User: An isoleucine on one of the target's helices sits amid several binder side chains. The target is an ERCC4 domain-containing protein from Staphylothermus marinus, and the binder is an 86-residue minibinder.

Target: MGFCDYIVSVDEYFVGVERKTPSDFANSVIDNRVFNQAYMLSIIFPRSYILIEGFMFEAQAFSNFPRRAYIGALVSLSLKTAPHGQRGSVSIISVETKSDVITFLELLNKQLEEKDFTNL

Starting binder: SMSLLEYIVDKLTALFNRVKKEFDDDDDDDDEVKAAFKELETAFDRILEFFRDNEDGGEVDEDKLSEVARDFVKKAVKLKVLILNN

How do they meet?

Model: Every structure and binding outcome here comes from computational prediction, not measurement. That isoleucine is the target's I43. The binder's first helix lies across target M1, F3, N36, Y39, M40 and I43. Its third helix runs from Y39, Q86 and R87, past I43 through P46, to E12, F14 and M1. Each mutant is compared with the reference, the best design so far.

User: Will the target be bound less tightly after L to F at position 12 of the binder?

Model: Yes, less tightly, the prediction says. On the first helix, L12 only grazes target I44, whereas the ring reaches F3, M40 and I44. However, binder I8 loses I43, and binder R18 and K80 lose M1. The extra bulk may displace its neighbours.

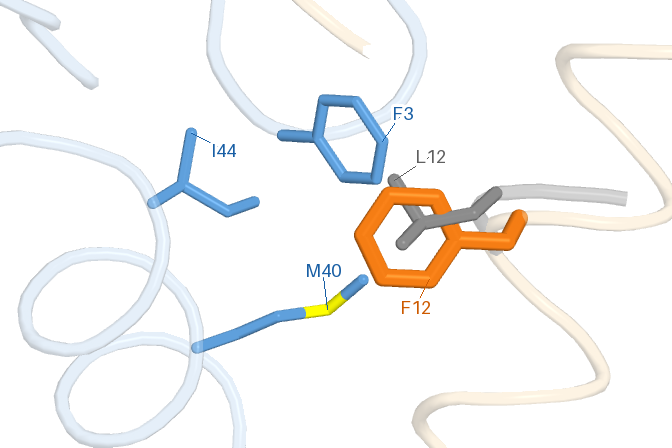
L to F at position 12 near target F3, M40 and I44, with the old side chain gray, the new one orange and target residues blue. Dashes in these pictures mark polar contacts in a single prediction; the discussion ignores those that don't recur across predictions.

User: If I introduce L to F at position 4, L to M at 65, S to A at 66 and K to E at 74, does binding go down?

Model: Yes, predicted binding drops sharply, and the mutant cannot be placed reliably. In the reference, L4 touches target N36 and Y39, L65 and S66 meet I43, and K74 meets F14. Alanine cannot make serine's side-chain hydrogen bond, but no single substitution can be blamed.

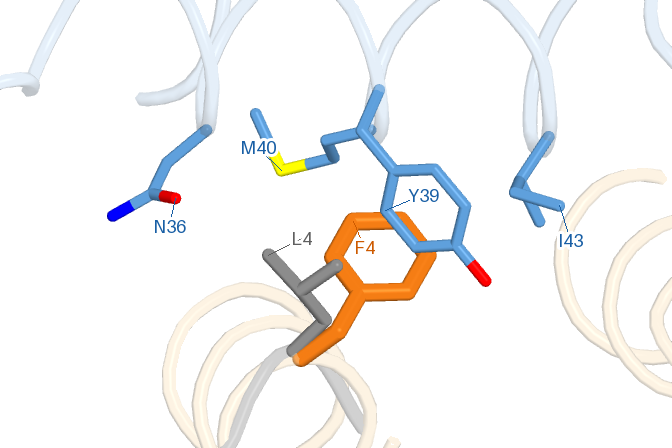
L to F at position 4, overlaid on the reference pose, with target N36, Y39, M40 and I43.

User: Does the mutant with L to V at position 65 bind more tightly than the reference?

Model: No, modelled binding is much weaker. On the third helix, leucine rests against target I43, which valine hardly reaches, and binder R18 loses its hydrogen bond to M1. Valine is probably too short, and it also favors helices less.

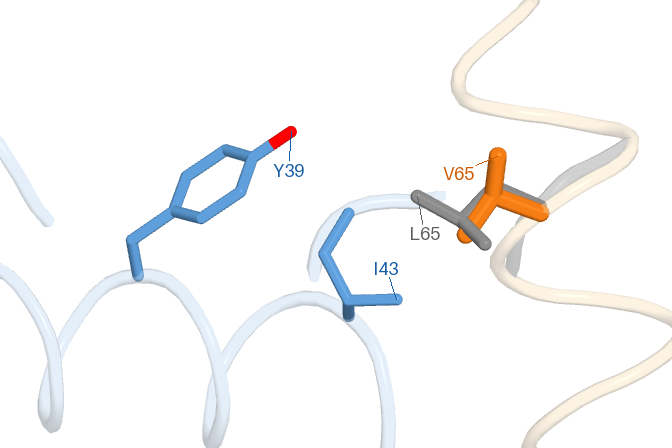
L to V at position 65, with target Y39 and I43.

User: Tell me whether N to Q at position 86 improves affinity.

Model: No, computed affinity is steady. This is the binder's last residue, in a loop, and neither amide makes lasting contact with the target.

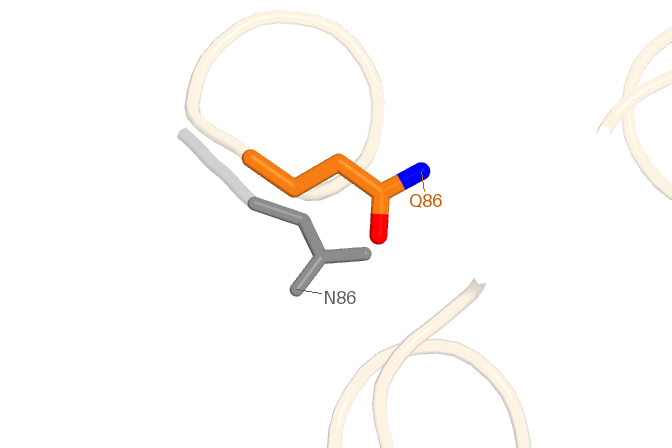
N to Q at position 86, with no target residue near enough to draw.

User: Does R to F at position 70 leave affinity intact?

Model: No, predicted affinity drops. From the third helix, R70 hydrogen-bonds to the target backbone at I43, F45 and Q86. Phenylalanine lies against I43 through P46 and R87, but its ring cannot make those bonds. The added packing, and a new salt bridge from binder K74 to target E12, apparently fail to compensate.

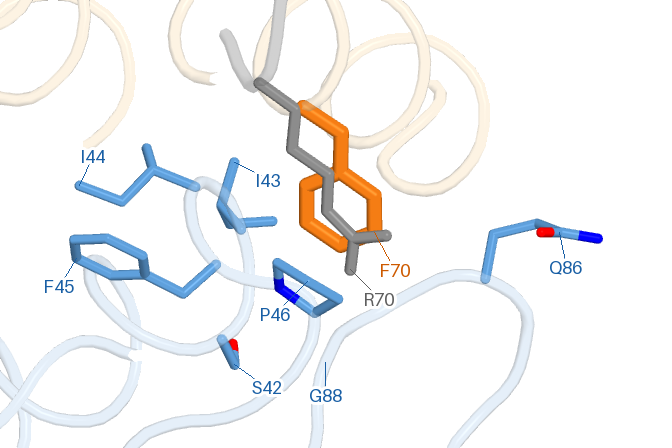
R to F at position 70, with target S42 through P46, Q86 and G88.

User: Will the target be held less tightly after L to A at position 12?

Model: Yes, less tightly in the prediction. Alanine only brushes target F3, binder I8 loses Y39, and R18 and K80 again let go of M1. Since both a larger and a smaller residue do worse, leucine may be the right size to keep the helices positioned.

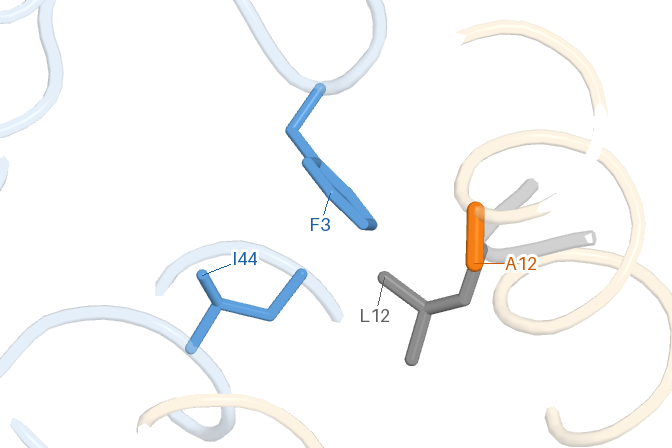
L to A at position 12, with target F3 and I44.

User: So if I introduce Y to V at position 7, does binding go down?

Model: Yes, computed binding falls steeply. On the first helix, tyrosine spans target N36 and M40, while valine keeps only M40. Binder K11 and L12 gain contact with F3 as V73 loses it. Lost reach or a less stable helix could be responsible, though the contacts hardly explain so large a fall.

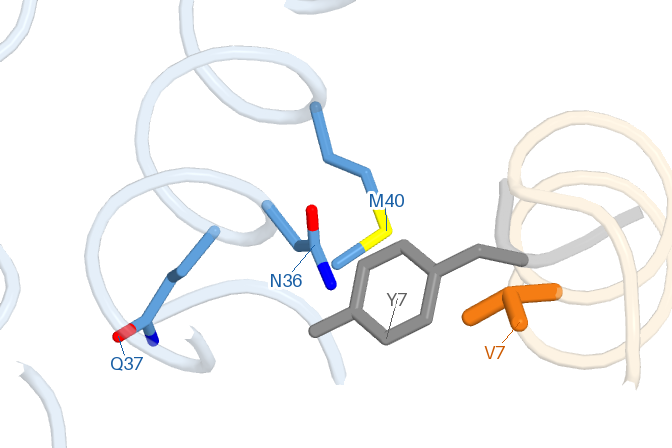
Y to V at position 7, with target N36, Q37 and M40.

User: Take K to L at position 11, L to I at 15, R to L at 18 and R to E at 70. Does that mutant bind more tightly?

Model: No, it is predicted to bind far more weakly, with no trustworthy placement. The original K11, L15 and R18 cover target M40, F3 and M1. Both arginines hydrogen-bond to the target backbone, and neither leucine nor glutamate offers their donor groups, which may contribute.

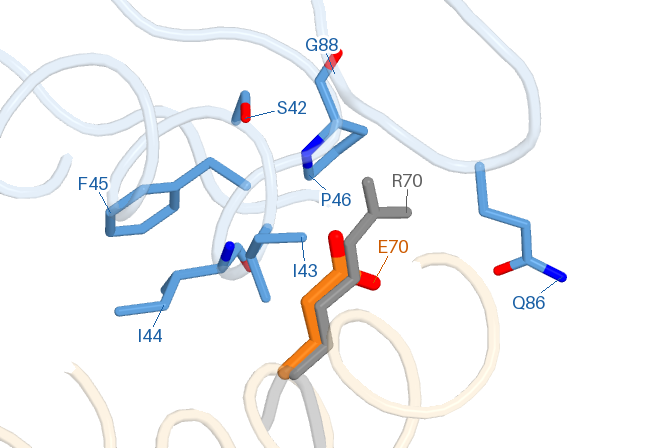
R to E at position 70, overlaid on the reference pose, with target S42 through P46, Q86 and G88.

User: Does affinity improve with L to F at position 15, R to N at 18, E to G at 62 and R to Y at 70?

Model: No, modelled affinity is about the same. Binder F15 still touches target M1 and F3, but N18 loses M1, and G62 gives up glutamate's hydrogen bond to Y39 and salt bridge with R87. Y70 hydrogen-bonds to a different stretch of target backbone, at E12 and F14. Gains and losses may cancel.

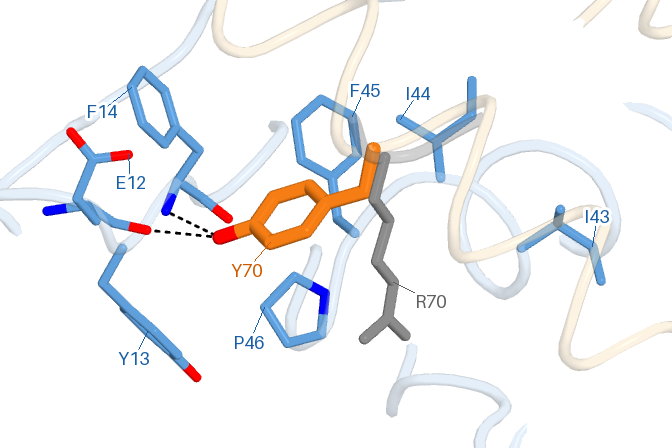
R to Y at position 70, with target E12 through F14 and I43 through P46.

User: Is affinity intact after L to A at position 4, L to F at 65, R to H at 70 and K to R at 78?

Model: No, predicted affinity drops greatly. Binder A4 keeps target Y39 but loses N36, while F65 stays against I43. H70 touches F14 and P46 without arginine's backbone bonds, and R78 lacks lysine's salt bridge with E12. These losses plausibly add up, though their shares are unknown.

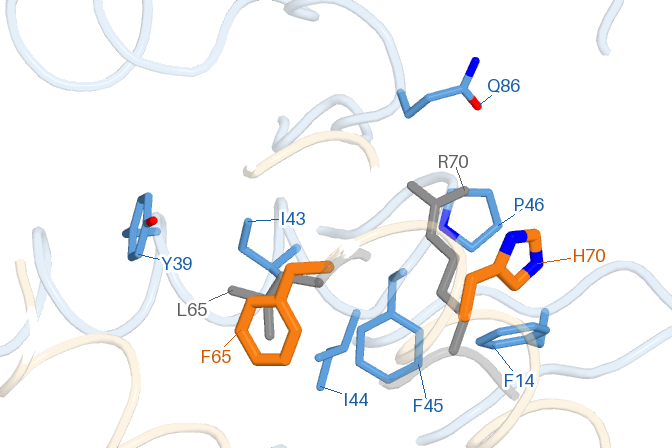
R to H at position 70 and L to F at 65, with target F14, Y39, I43 through P46 and Q86.

User: Will the target be bound less tightly after E to D at position 62, R to Q at 70, K to R at 74 and V to I at 77?

Model: No, more tightly by prediction, so this mutant becomes the reference with all four substitutions. D62 preserves the links to target Y39 and R87. Q70 lies along I44 through P46 and retains a backbone hydrogen bond to Q86. R74 touches E12 as well as F14, and I77 keeps F14 while losing M1. Binder S66 also gains a bond to Q86. The set seems to refine the fit while conserving polar anchors, but this comparison singles out no member.

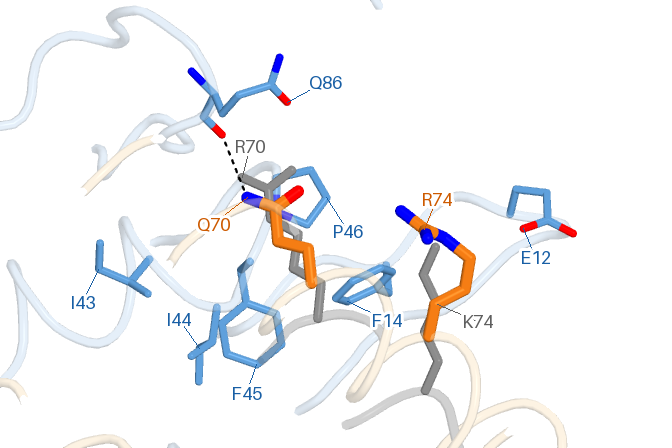
R to Q at position 70 and K to R at 74, with target E12, F14, I43 through P46 and Q86.

User: If I introduce L to E at position 12, D to Q at 62, L to F at 65 and S to K at 66, does binding go down?

Model: Yes, it plunges in the prediction, and no dependable arrangement emerges. Possible causes include placing a charge beside target F3, removing the acid that pairs with R87, and forcing a long lysine into serine's spot by I43, Q86 and R87.

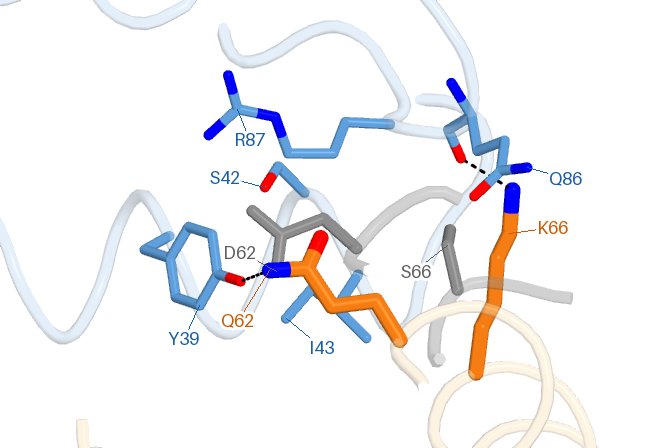
S to K at position 66 and D to Q at 62, with target Y39, S42, I43, Q86 and R87.

User: Does the mutant with only L to F at position 65 bind more tightly than the reference?

Model: Yes, it is predicted to bind more tightly, and F65 is carried into the new reference. Like leucine, it meets target I43. Binder A69 now joins it there, although I8 loses I43 and Y7 loosens from M40. The broad ring probably covers the isoleucine better, a benefit that accompanying substitutions may have masked earlier.

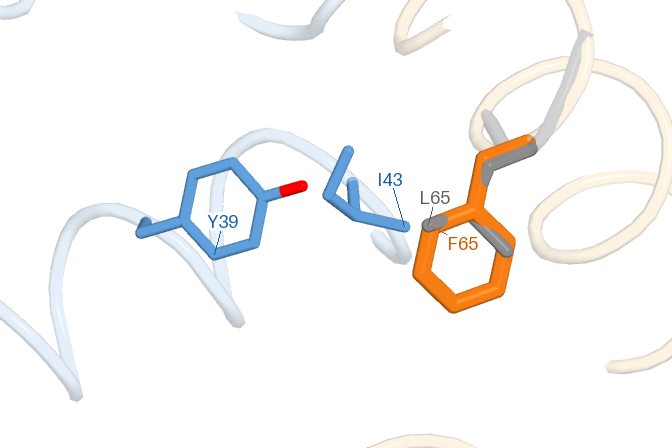
L to F at position 65, with target Y39 and I43.

User: Tell me whether D to N at position 71 improves affinity.

Model: No, expected affinity is essentially unchanged. Although on the third helix, neither side chain engages the target consistently, so removing the charge seems to matter little.

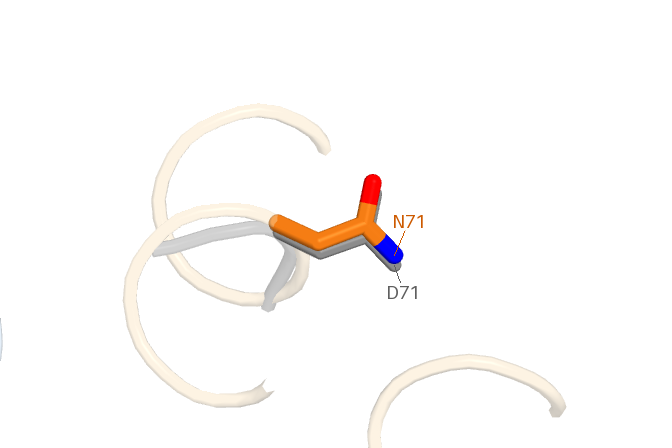
D to N at position 71, with no target residue near enough to draw.

User: Does affinity stay intact with L to M at position 15, S to G at 66, Q to E at 70 and I to F at 77?

Model: No, computed affinity collapses, and the mutant's position is uncertain. In the reference, L15 touches target F3, I77 touches F14, and S66 and Q70 hydrogen-bond to the target backbone. Glycine removes the hydroxyl and may loosen the helix, while glutamate removes the amide donor. The other two substitutions could also contribute.

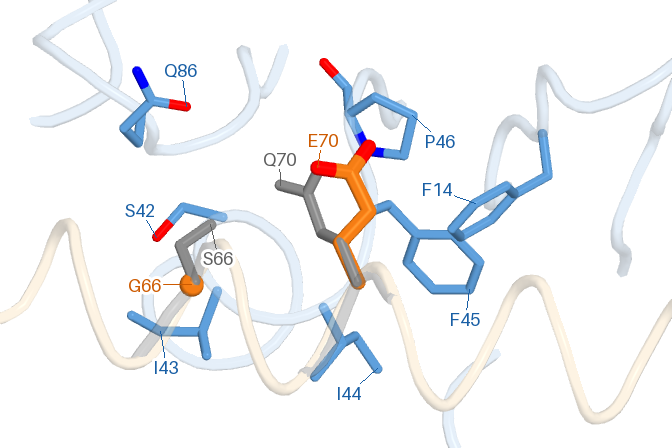
Q to E at position 70 and S to G at 66, overlaid on the reference pose, with target F14, S42 through P46 and Q86.

User: Will the target be bound less tightly after F to E at position 65?

Model: Yes, far less tightly, as modelled. Glutamate still touches target I43 and adds a hydrogen bond to Y39, while binder L4 loses N36 and K11 loses G2 and F3. One new bond probably cannot repay replacing a hydrophobic ring with a charge against isoleucine.

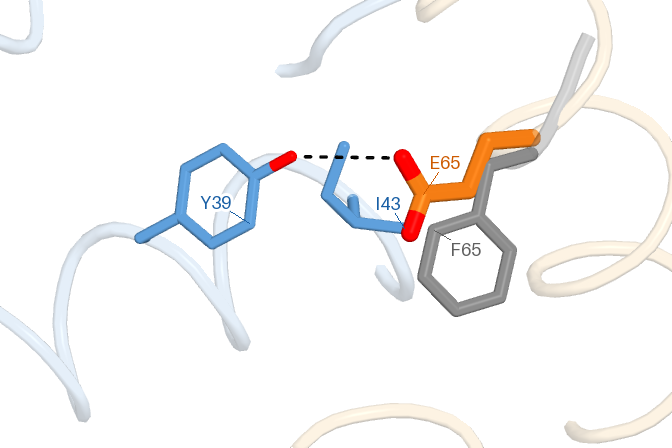
F to E at position 65, with target Y39 and I43.

User: If I introduce D to P at position 62, D to L at 63, F to W at 65 and S to T at 66, does binding go down?

Model: Yes, predicted binding drops heavily, leaving no credible complex. The reference uses this stretch to hold target Y39, I43, Q86 and R87. Both acids disappear, and tryptophan and threonine may crowd I43, but the causes cannot be separated.

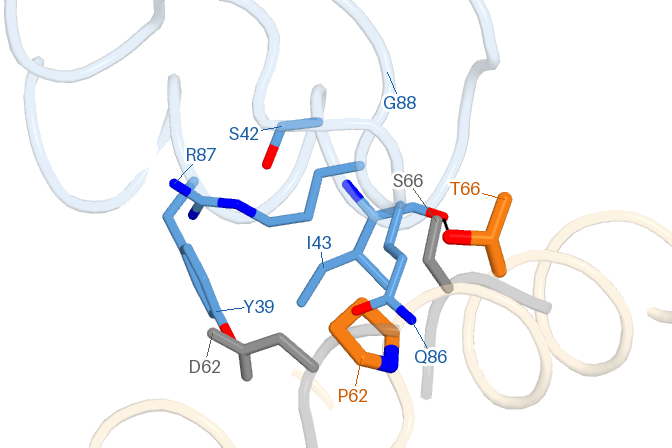
S to T at position 66 and D to P at 62, with target Y39, S42, I43 and Q86 through G88.

User: With Y to M at position 7, K to P at 11, F to L at 65 and S to A at 66, does the mutant bind more tightly?

Model: No, computed binding is weaker. Binder M7 reaches target N36. P11 keeps F3 but loses M40 and the hydrogen bond to G2, and may distort the helix. A66 stays against I43 without serine's hydrogen bonds, and L65 undoes a favorable substitution. Several of these could share the cost.

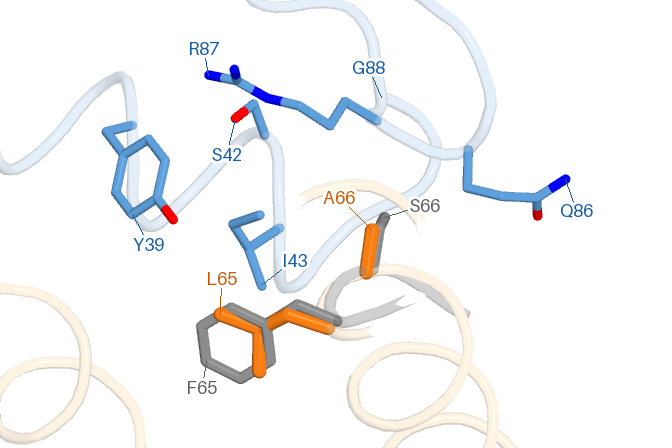
S to A at position 66 and F to L at 65, with target Y39, S42, I43 and Q86 through G88.

User: Does I to V at position 77 improve affinity?

Model: No, predicted affinity drops. Isoleucine leans against target F14, whereas the shorter valine contacts M1 instead. This lone reversal suggests that isoleucine's extra carbon helps it cover the aromatic ring.

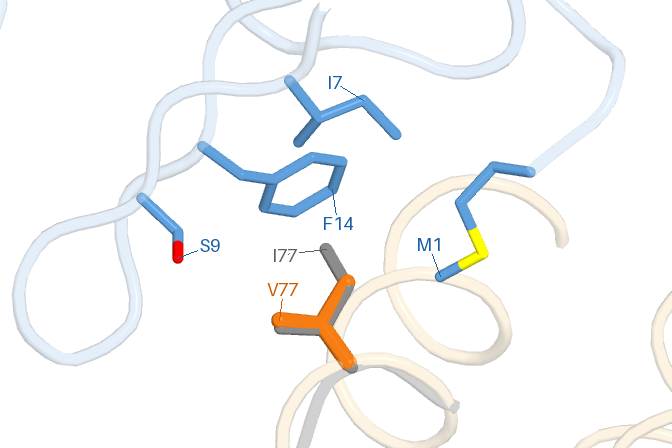
I to V at position 77, with target M1, I7, S9 and F14.

User: Which design is best overall, and what does this target want?

Model: The best carries E to D at position 62, L to F at 65, R to Q at 70, K to R at 74 and V to I at 77. It is predicted to bind far better than the start, with a confidently modelled interface.

Final binder: SMSLLEYIVDKLTALFNRVKKEFDDDDDDDDEVKAAFKELETAFDRILEFFRDNEDGGEVDDDKFSEVAQDFVRKAIKLKVLILNN

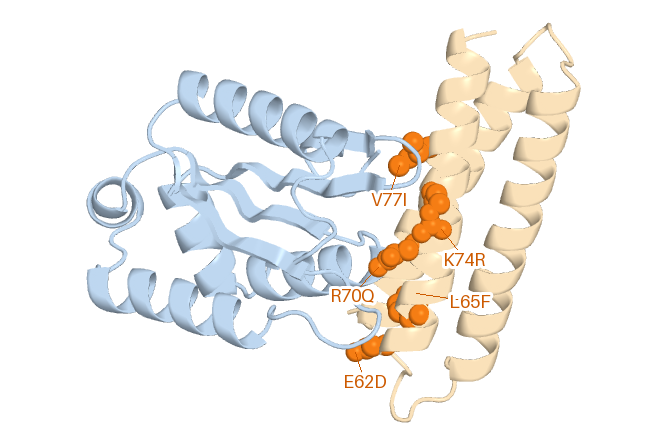
The final complex, with the target pale blue, the binder pale orange and side chains that differ from the start as orange spheres.

The predictions favor hydrophobic cover for the target's I43 and F14: phenylalanine at binder position 65 and isoleucine at 77. On the first helix, they favor leucine at 12 beside F3 and tyrosine over valine at 7, with L4, I8, K11 and L15 lining the surface from Y39 to F3.

Around that core, the best design uses an acid at 62 for target Y39 and R87, D63 and a small serine at 66 for backbone hydrogen bonds, glutamine at 70 along I44 through P46, and arginine at 74 by E12 and F14. Support for these choices is less direct, coming from contacts and grouped substitutions. Binder positions 71 and 86 tolerate the conservative changes tried.

The predictions argue against valine or glutamate at 65, valine at 77, alanine or phenylalanine at 12, and trading the hydrogen bonds at 70 for a purely hydrophobic ring.